Scientist: The target is a bacterial DinB-like domain-containing protein, and its site spans helices and loops bearing aromatic and charged side chains.

The target sequence is MLFELQKSIEILERTPAVLKTLLSNLSPDWTHNNEGGETWSPYAVVGHLIHGEKTDWIVRTQLILSQEEDKTFQPFDRFAQLNEGAKKNLPELLDEFQALREINLTALKAMNISAANLEATGIHPALGKVTLAQLLSCWTVHDLGHIAQITRVMAKQYKDEVGPWIEYLSVLHK

The starting minibinder is RSHPLTPRAERLEREIRALFRKANAARKAFPPEEYRRVFALQRQLVAEDEEAAYDLVDDLGMQSLP

Folding the sequences together gives this model.
């Protein structure tokens, strides 16, 4: 499927509701356990998504479309939520993510991104040259990838409880 | 997994895990050089063993480095 801005917005506008529906009013064992080691819980993933709303997608879009000579993105800080968001509870994070996403999608729509703008480029510090269409596609897939991670982490909480079905539940082997 | 790792794939995986272990212990963003190194090593691992490369993405949460 070729990239279309409206098709990406269809997904991006739904992610806050998907996370609220899935994660609200659960025991902490579902939302605050990880899948082992230094992996992230659903709580940590929501905090990471909030940091993306503040420092990634819209900031990088604005840089690509700007008059700046240097269009190199800042490296993303994957640990920011562990250093800043630890004082907020999960309902507060879910509300913050929803509010930030709404602001950011309003800003994205207001940019009136043209077909020519989608071909405009920035520099990823590790991956090199990227287009705006590629960045916005990555944003969409990134949302879906973190939803999949959250559901995998939650499913793994019962890895030892599913009995003989362990051989047939592929999510438990990821 | 569907097959054993080659010696090169094993070394690439260990090096990527070591970079993540160091960053996790420090709770700091990768320095720019290590940020580029992670992506370069992962690209090499994809070329060596695609199944191992994408399993490692999930294990380490590499999608957290957009």
């Amino acid at each position: 499927m070729l990239f279309e801005l409206q098709k990406s917005i269809e997904i991006l506008e739904r992610t806050p509701a998907v996370l609220k529906t899935l994660l609200s009013n659960l025991s902490p064992d579902w939302t605050h356990n990880n899948e082992g080691g230094e992996t992230w819980s659903p709580y940590a993933v929501v905090g990471h998504l909030i940091h993306g709303e503040k420092t990634d997608w819209i900031v990088r879009t604005q840089l690509i479309l700007s008059q700046e000579e240097d269009k190199t993105f800042q490296p993303f800080d994957r640990f920011a939520q562990l250093n800043e968001g630890a004082k907020k509870n999960l309902p507060e994070l879910l509300d913050e993510f929803q509010a930030l996403r709404e602001i950011n999608l309003t800003a994205l729509k207001a940019m009136n991104i043209s077909a020519a703008n989608l071909e405009a480029t920035g520099i990823h510090p590790a991956l090199g040259k990227v287009t705006l269409a590629q960045l916005l596609s990555c944003w969409t897939v990134h949302d879906l990838g973190h939803i999949a991670q959250i559901t995998r982490v939650m499913a793994k909480q019962y890895k030892d409880e599913v009995g003989p079905w362990i051989e047939y539940l592929s999510v438990l082997h990821k | 997994r569907s097959h054993p790792l080659t010696p090169r794939a094993e070394r690439l995986e260990r090096e990527i895990r070591a970079l993540f272990r160091k960053a996790n212990a420090a709770r700091k963003a990768f320095p720019p050089e290590e940020y580029r190194r992670v992506f370069a090593l992962q690209r090499q691992l994809v070329a060596e063993d695609e199944e191992a490369a994408y399993d490692l993405v999930d294990d380490l949460g590499m999608q957290s480095l957009p």

Colleague: Every structure and outcome here is inferred from computational prediction, not measured.

Scientist: Binder Asn24 touches target Glu38 and Phe79 and hydrogen-bonds to Arg78, while binder Lys28 grazes Phe79. Would Asn24Gln with Lys28Tyr likely compromise the binder's hold?

Colleague: Yes, likely severely, so the start remains the parent, our running best. No reliable pose emerges to show which replacement is responsible.

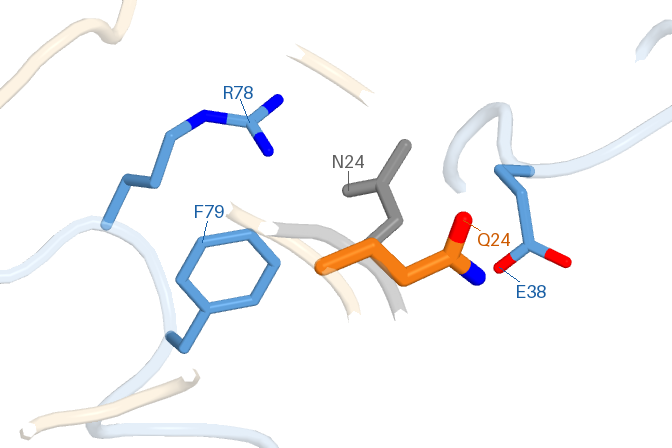
Asn24Gln is overlaid on the parent's pose, old side chain gray and new orange, with target Glu38, Arg78 and Phe79 in blue. In every panel, a dashed line is a polar contact in that particular model; the text counts only contacts that most of the models share.

Scientist: Binder Leu65 rests on target Arg78. Binder Pro66 meets target Asp56, Trp57 and Phe76, its backbone bonding to Arg60 and His124. Is Leu65Tyr with Pro66Tyr an improvement?

Colleague: No, a predicted step backward. The pose is uncertain, but two large rings may crowd the tail's site.

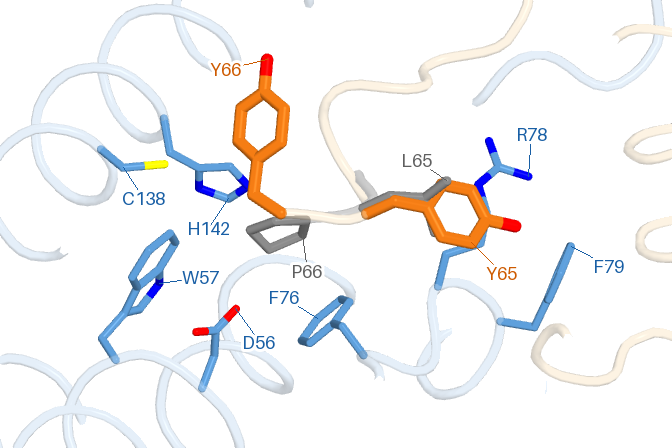
Pro66Tyr and Leu65Tyr appear with target Trp57, Phe76 and Arg78.

Scientist: Binder Phe20, in the first helix, also leans on target Arg78. Is Phe20Met with Leu65Glu expected to increase affinity?

Colleague: No, a decrease is expected, with no dependable placement. Possibly that arginine prefers the original nonpolar surfaces, even with an acid available.

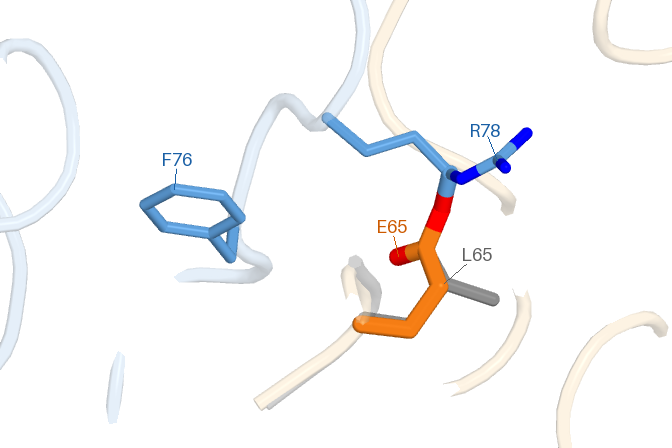
Leu65Glu is shown with target Phe76 and Arg78.

Scientist: Binder Arg36, in the second helix, touches target Pro125 and Ala126. Does Arg36Ile with Pro66Val improve binding?

Colleague: Yes, an improvement is predicted, and this becomes the parent. Ile36 keeps those contacts. Val66 retains the backbone bonds and nestles against target Trp57, Phe76 and His142, which plausibly suit a branched hydrophobe. Binder Phe30 now meets target Phe79, and binder Tyr35 hydrogen-bonds to target His124, although binder Asn24 and Gln63 lose hydrogen bonds. Neither replacement can take sole credit.

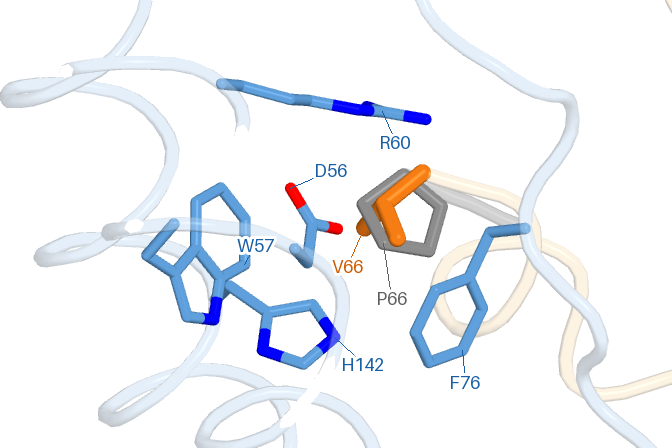
Pro66Val appears with target Trp57, Phe76 and His142.

Scientist: The binder's Arg27 backbone bonds to target Asn83, its Arg43 brushes target Ala126 and Leu127, and its Gln63 touches target His146 and bonds to Gly145's backbone. Sort Arg27His, Arg43His and Gln63His together: stronger, weaker or unchanged?

Colleague: Weaker, as modelled. His27 keeps the bond, His43 makes no lasting contact, and His63 bonds to target His146 but leaves Gly145. The shorter reach at 43 or the rigid ring at 63 may fit less well.

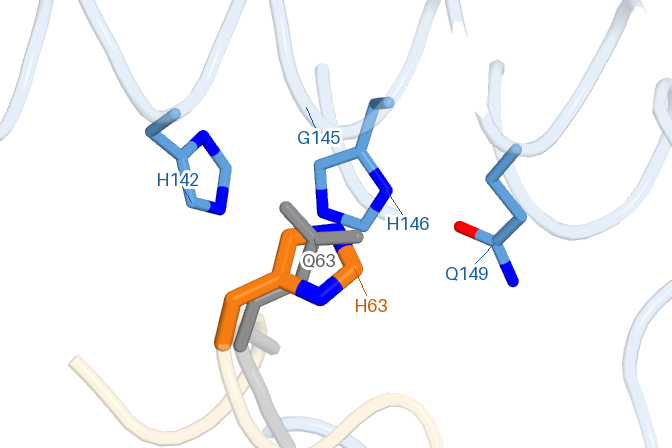
Gln63His is shown with target Gly145 and His146.

Scientist: Binder Phe39 lies against target His124, Ala126 and Leu127. Would Phe39Tyr, with Arg27Gln in the loop and Val66Arg at the tip, likely compromise the hold?

Colleague: Yes, it would probably loosen. All three keep their contacts, and Arg66 adds a salt bridge to target Asp56 and a hydrogen bond to His142, while binder Phe30 leaves target Phe79. Burying polar groups may cost more than those bonds repay.

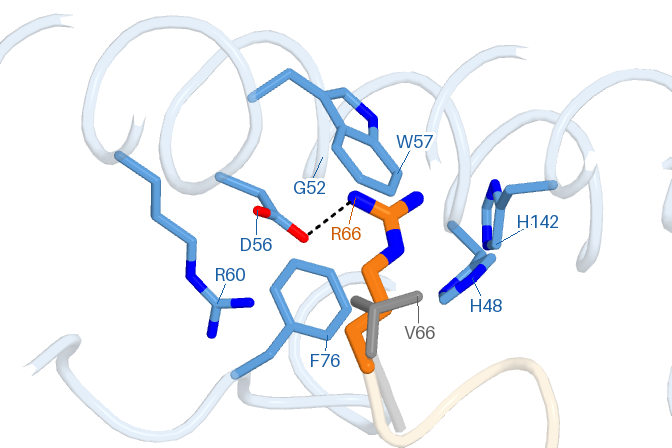
Val66Arg appears with target Asp56, Trp57, Phe76 and His142.

Scientist: Binder Leu60, in the third helix, bonds through its backbone to target Arg78. Does Leu60Glu with Arg27Phe and Val66Trp improve on the parent?

Colleague: No, it is a large predicted step backward, without a trustworthy pose. Tryptophan may overfill valine's space, though its effect isn't isolated.

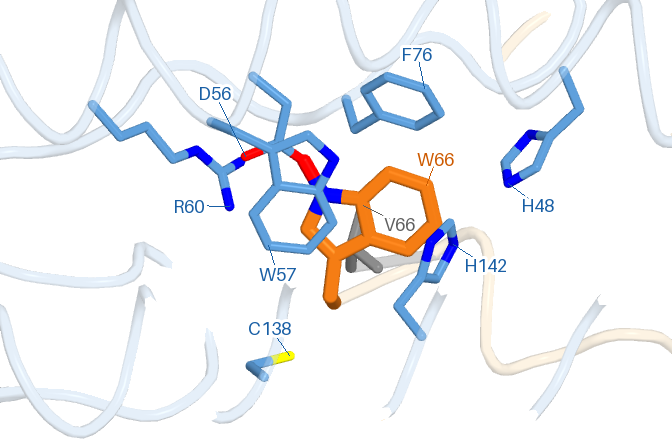
Val66Trp is shown with target Trp57, Phe76 and His142.

Scientist: Binder Asn24 still touches target Glu38 and Phe79, while binder Ile36 and Arg43 adjoin target Ala126. Are Asn24Leu, Ile36Phe and Arg43Ser together expected to increase affinity?

Colleague: No, a steep decrease is expected. The binder cannot be placed reliably, so contacts offer no explanation.

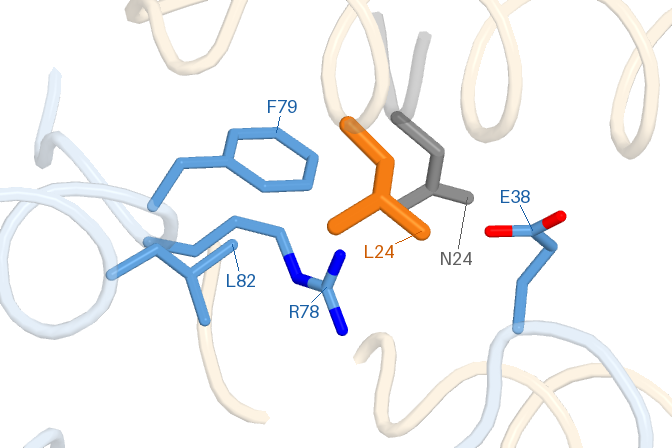
Asn24Leu appears with target Glu38, Arg78 and Phe79.

Scientist: Binder Phe20 rests on target Arg78, and binder Lys28 skims target Phe79. Does Phe20Ile with Lys28Gly represent an improvement?

Colleague: No, a computed regression. Both new residues only graze the target, and binder Ala29 leaves target Asp77, despite new hydrogen bonds elsewhere. Isoleucine may cover arginine less well than a flat ring, and glycine may slacken the loop.

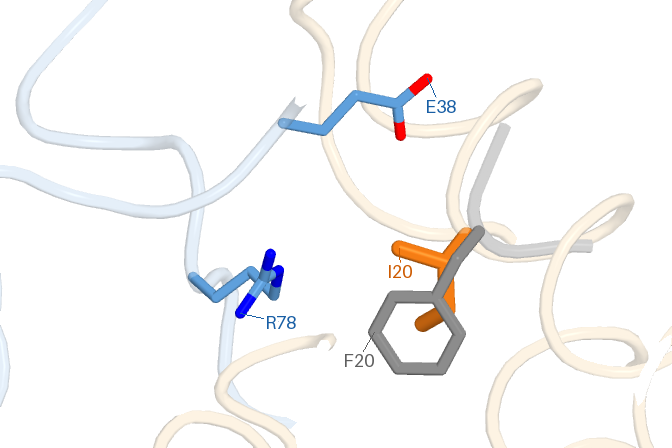
Phe20Ile is shown with target Glu38 and Arg78.

Scientist: Phe39Ala alters the binder's contact with target His124, Ala126 and Leu127, and Leu65Met its contact with Arg78. Is the pair stronger, weaker or unchanged?

Colleague: Weaker, by prediction. Ala39 reaches only target Ala126, Met65 merely brushes target Phe76 and Arg78, and binder Ile36 loses target Pro125. Thinner packing is the likely cause.

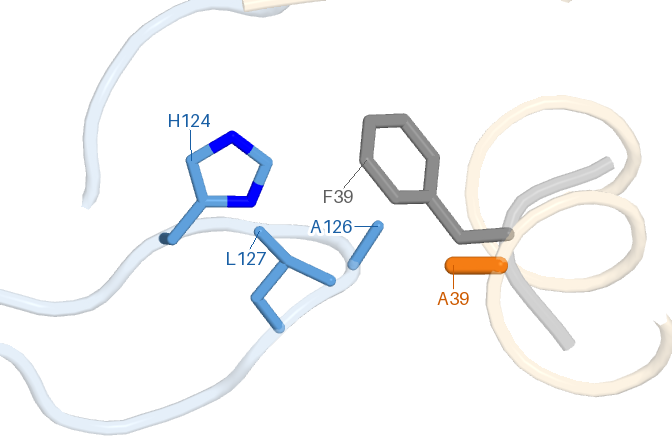
Phe39Ala appears with target His124, Ala126 and Leu127.

Scientist: Binder Tyr35 spans target Pro75, His124, Pro125 and Ala126. Would Tyr35Glu, with Leu60Met and Leu65Gln beside target Arg78, likely compromise the hold?

Colleague: Yes, probably. Glu35 retains only target Ala126. Gln65 hydrogen-bonds to target Arg78, but Met60 loses its backbone bond there, and binder Ala23, Ala29 and Phe30 lose packing. Removing the broad ring plausibly contributes.

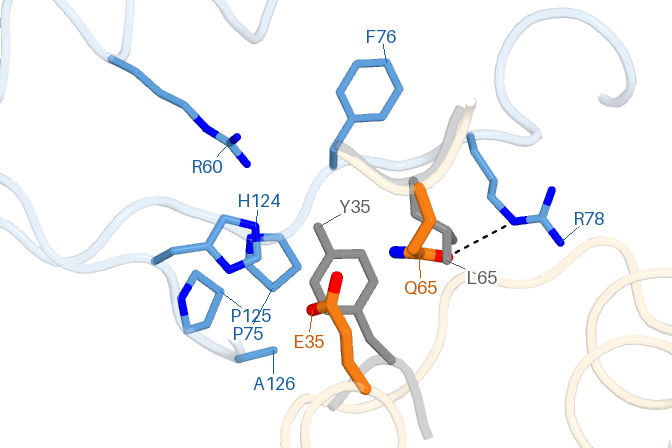
Tyr35Glu and Leu65Gln appear with target Pro75, Arg78, His124 and Ala126.

Scientist: Binder Ser64 sits against target Trp40 and His48 and hydrogen-bonds to Arg78. Is Ser64Tyr, with Phe39Val beside target Leu127, an improvement?

Colleague: No, a major setback is predicted, and the pose is unresolved. Tyrosine may not fit serine's niche, while valine may underfill phenylalanine's.

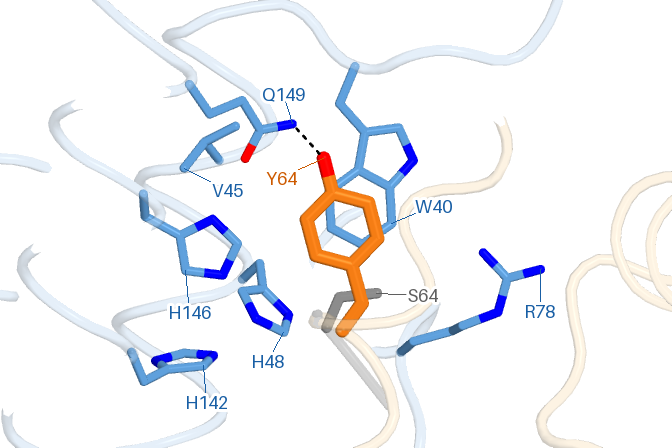
Ser64Tyr is shown with target Trp40, His48 and Arg78.

Scientist: Binder Pro32 has no consistent target contact, and binder Ile36 touches target Pro125 and Ala126. Is Pro32Leu with Ile36Gln expected to increase affinity?

Colleague: Yes, an increase is expected, and both join Val66 in the parent. Leu32 grazes target Pro75 and Pro125. Gln36 stays against target Ala126 and hydrogen-bonds to Pro125's backbone, while binder Gln63 loses its bond to target Gly145. Satisfying the proline's carbonyl may help, though this round doesn't separate the replacements.

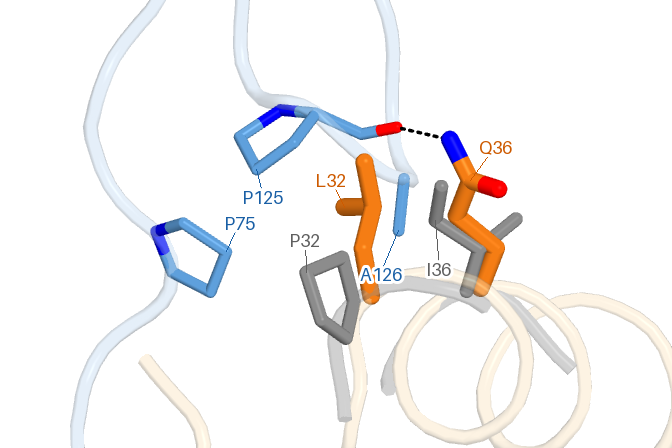
Ile36Gln and Pro32Leu appear with target Pro75, Pro125 and Ala126.

Scientist: Binder Arg27 bonds to target Asn83, and binder Val66 sits among the target's rings. Does Arg27Leu with Val66Ala improve binding?

Colleague: No, a regression is predicted. The backbone bonds survive and Leu27 gains target Leu82, but Ala66 loses target Trp57, Phe76 and His142. A methyl group is probably too small there.

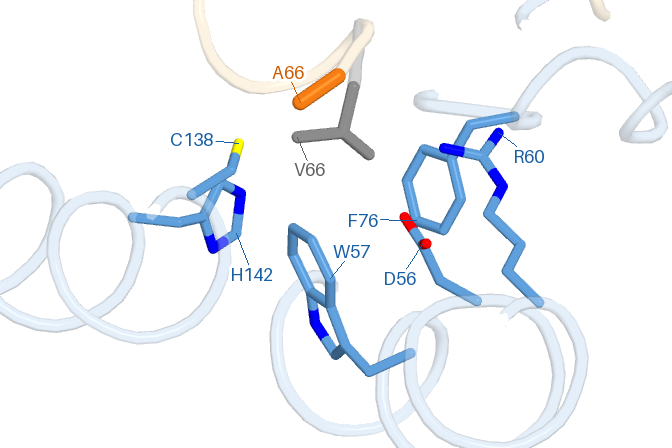
Val66Ala is shown with target Trp57, Phe76 and His142.

Scientist: Phe20Gln replaces the binder's ring on target Arg78, and Asn24Leu its amide against target Glu38 and Phe79. Stronger, weaker or unchanged?

Colleague: Far weaker, as computed. Yet Gln20 hydrogen-bonds to target Arg78 and Leu24 keeps both neighbours, so contacts don't explain the drop. Losing the ring, or putting leucine beside a carboxylate, might matter.

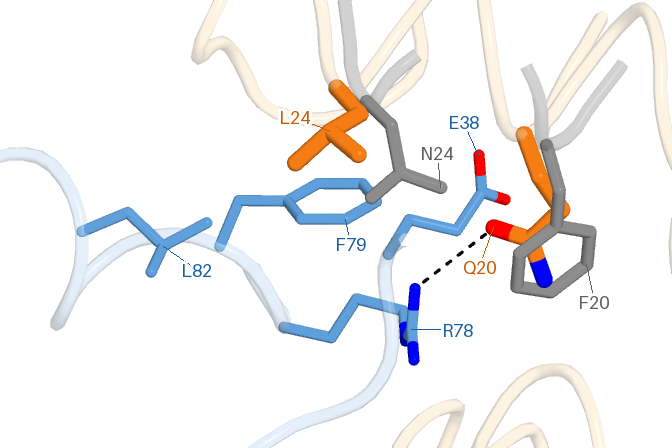
Asn24Leu and Phe20Gln appear with target Glu38, Arg78 and Phe79.

Scientist: The binder's Ala23 touches target Phe79, its Lys28 brushes target Asp77, Phe79 and Asn83, and its Asp55 has no stable contact. Would Ala23Gly, Lys28Glu and Asp55Ser together likely compromise the hold?

Colleague: Unlikely; the hold would probably tighten, and all three are kept. Gly23 only skims target Phe79, Glu28 brushes the same neighbours, and Ser55 still lacks a partner. These contacts leave the gain unexplained.

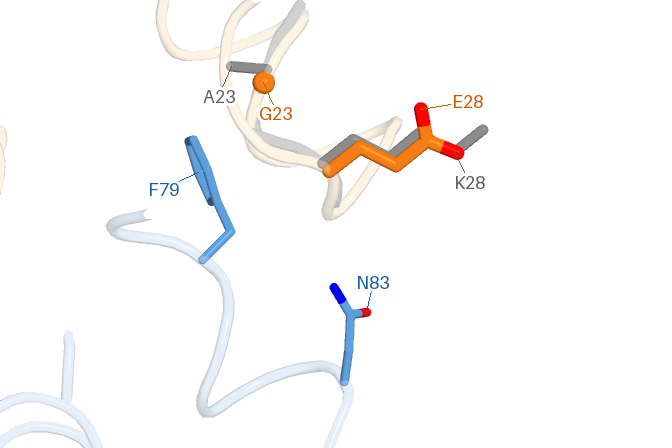
Lys28Glu and Ala23Gly are shown with target Phe79 and Asn83.

Scientist: Which design ranks best overall?

Colleague: The one carrying Ala23Gly, Lys28Glu, Pro32Leu, Arg36Gln, Asp55Ser and Pro66Val. It has a confidently modelled interface and is predicted to bind far better than the start.

Its sequence is RSHPLTPRAERLEREIRALFRKGNAAREAFPLEEYQRVFALQRQLVAEDEEAAYSLVDDLGMQSLV

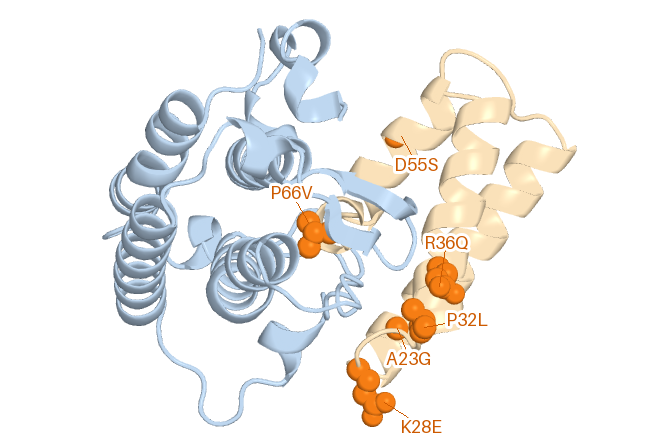
The final complex shows the target pale blue, the binder pale orange and side chains differing from the start as orange spheres.

Scientist: What does this target want from a binder?

Colleague: The predictions favor binder Tyr35 and Phe39 against the target's His124 to Leu127 stretch, with Gln36 bonding to its backbone. Around target Arg78, they favor binder Phe20, Leu60, Leu65 and a small, polar Ser64, with Asn24 beside target Glu38. Binder position 66 seems to need a compact hydrophobe like valine against target Trp57, Phe76 and His142. Binder Gln63 adjoins target His146, and binder Asp58, never varied, pairs with target Arg152.

Since replacements came in groups, individual lessons are tentative. Still, the predictions disfavor removing the binder's rings at 20, 35 or 39, replacing Asn24, putting a bulky ring at 64, or making 66 tiny, aromatic or positively charged.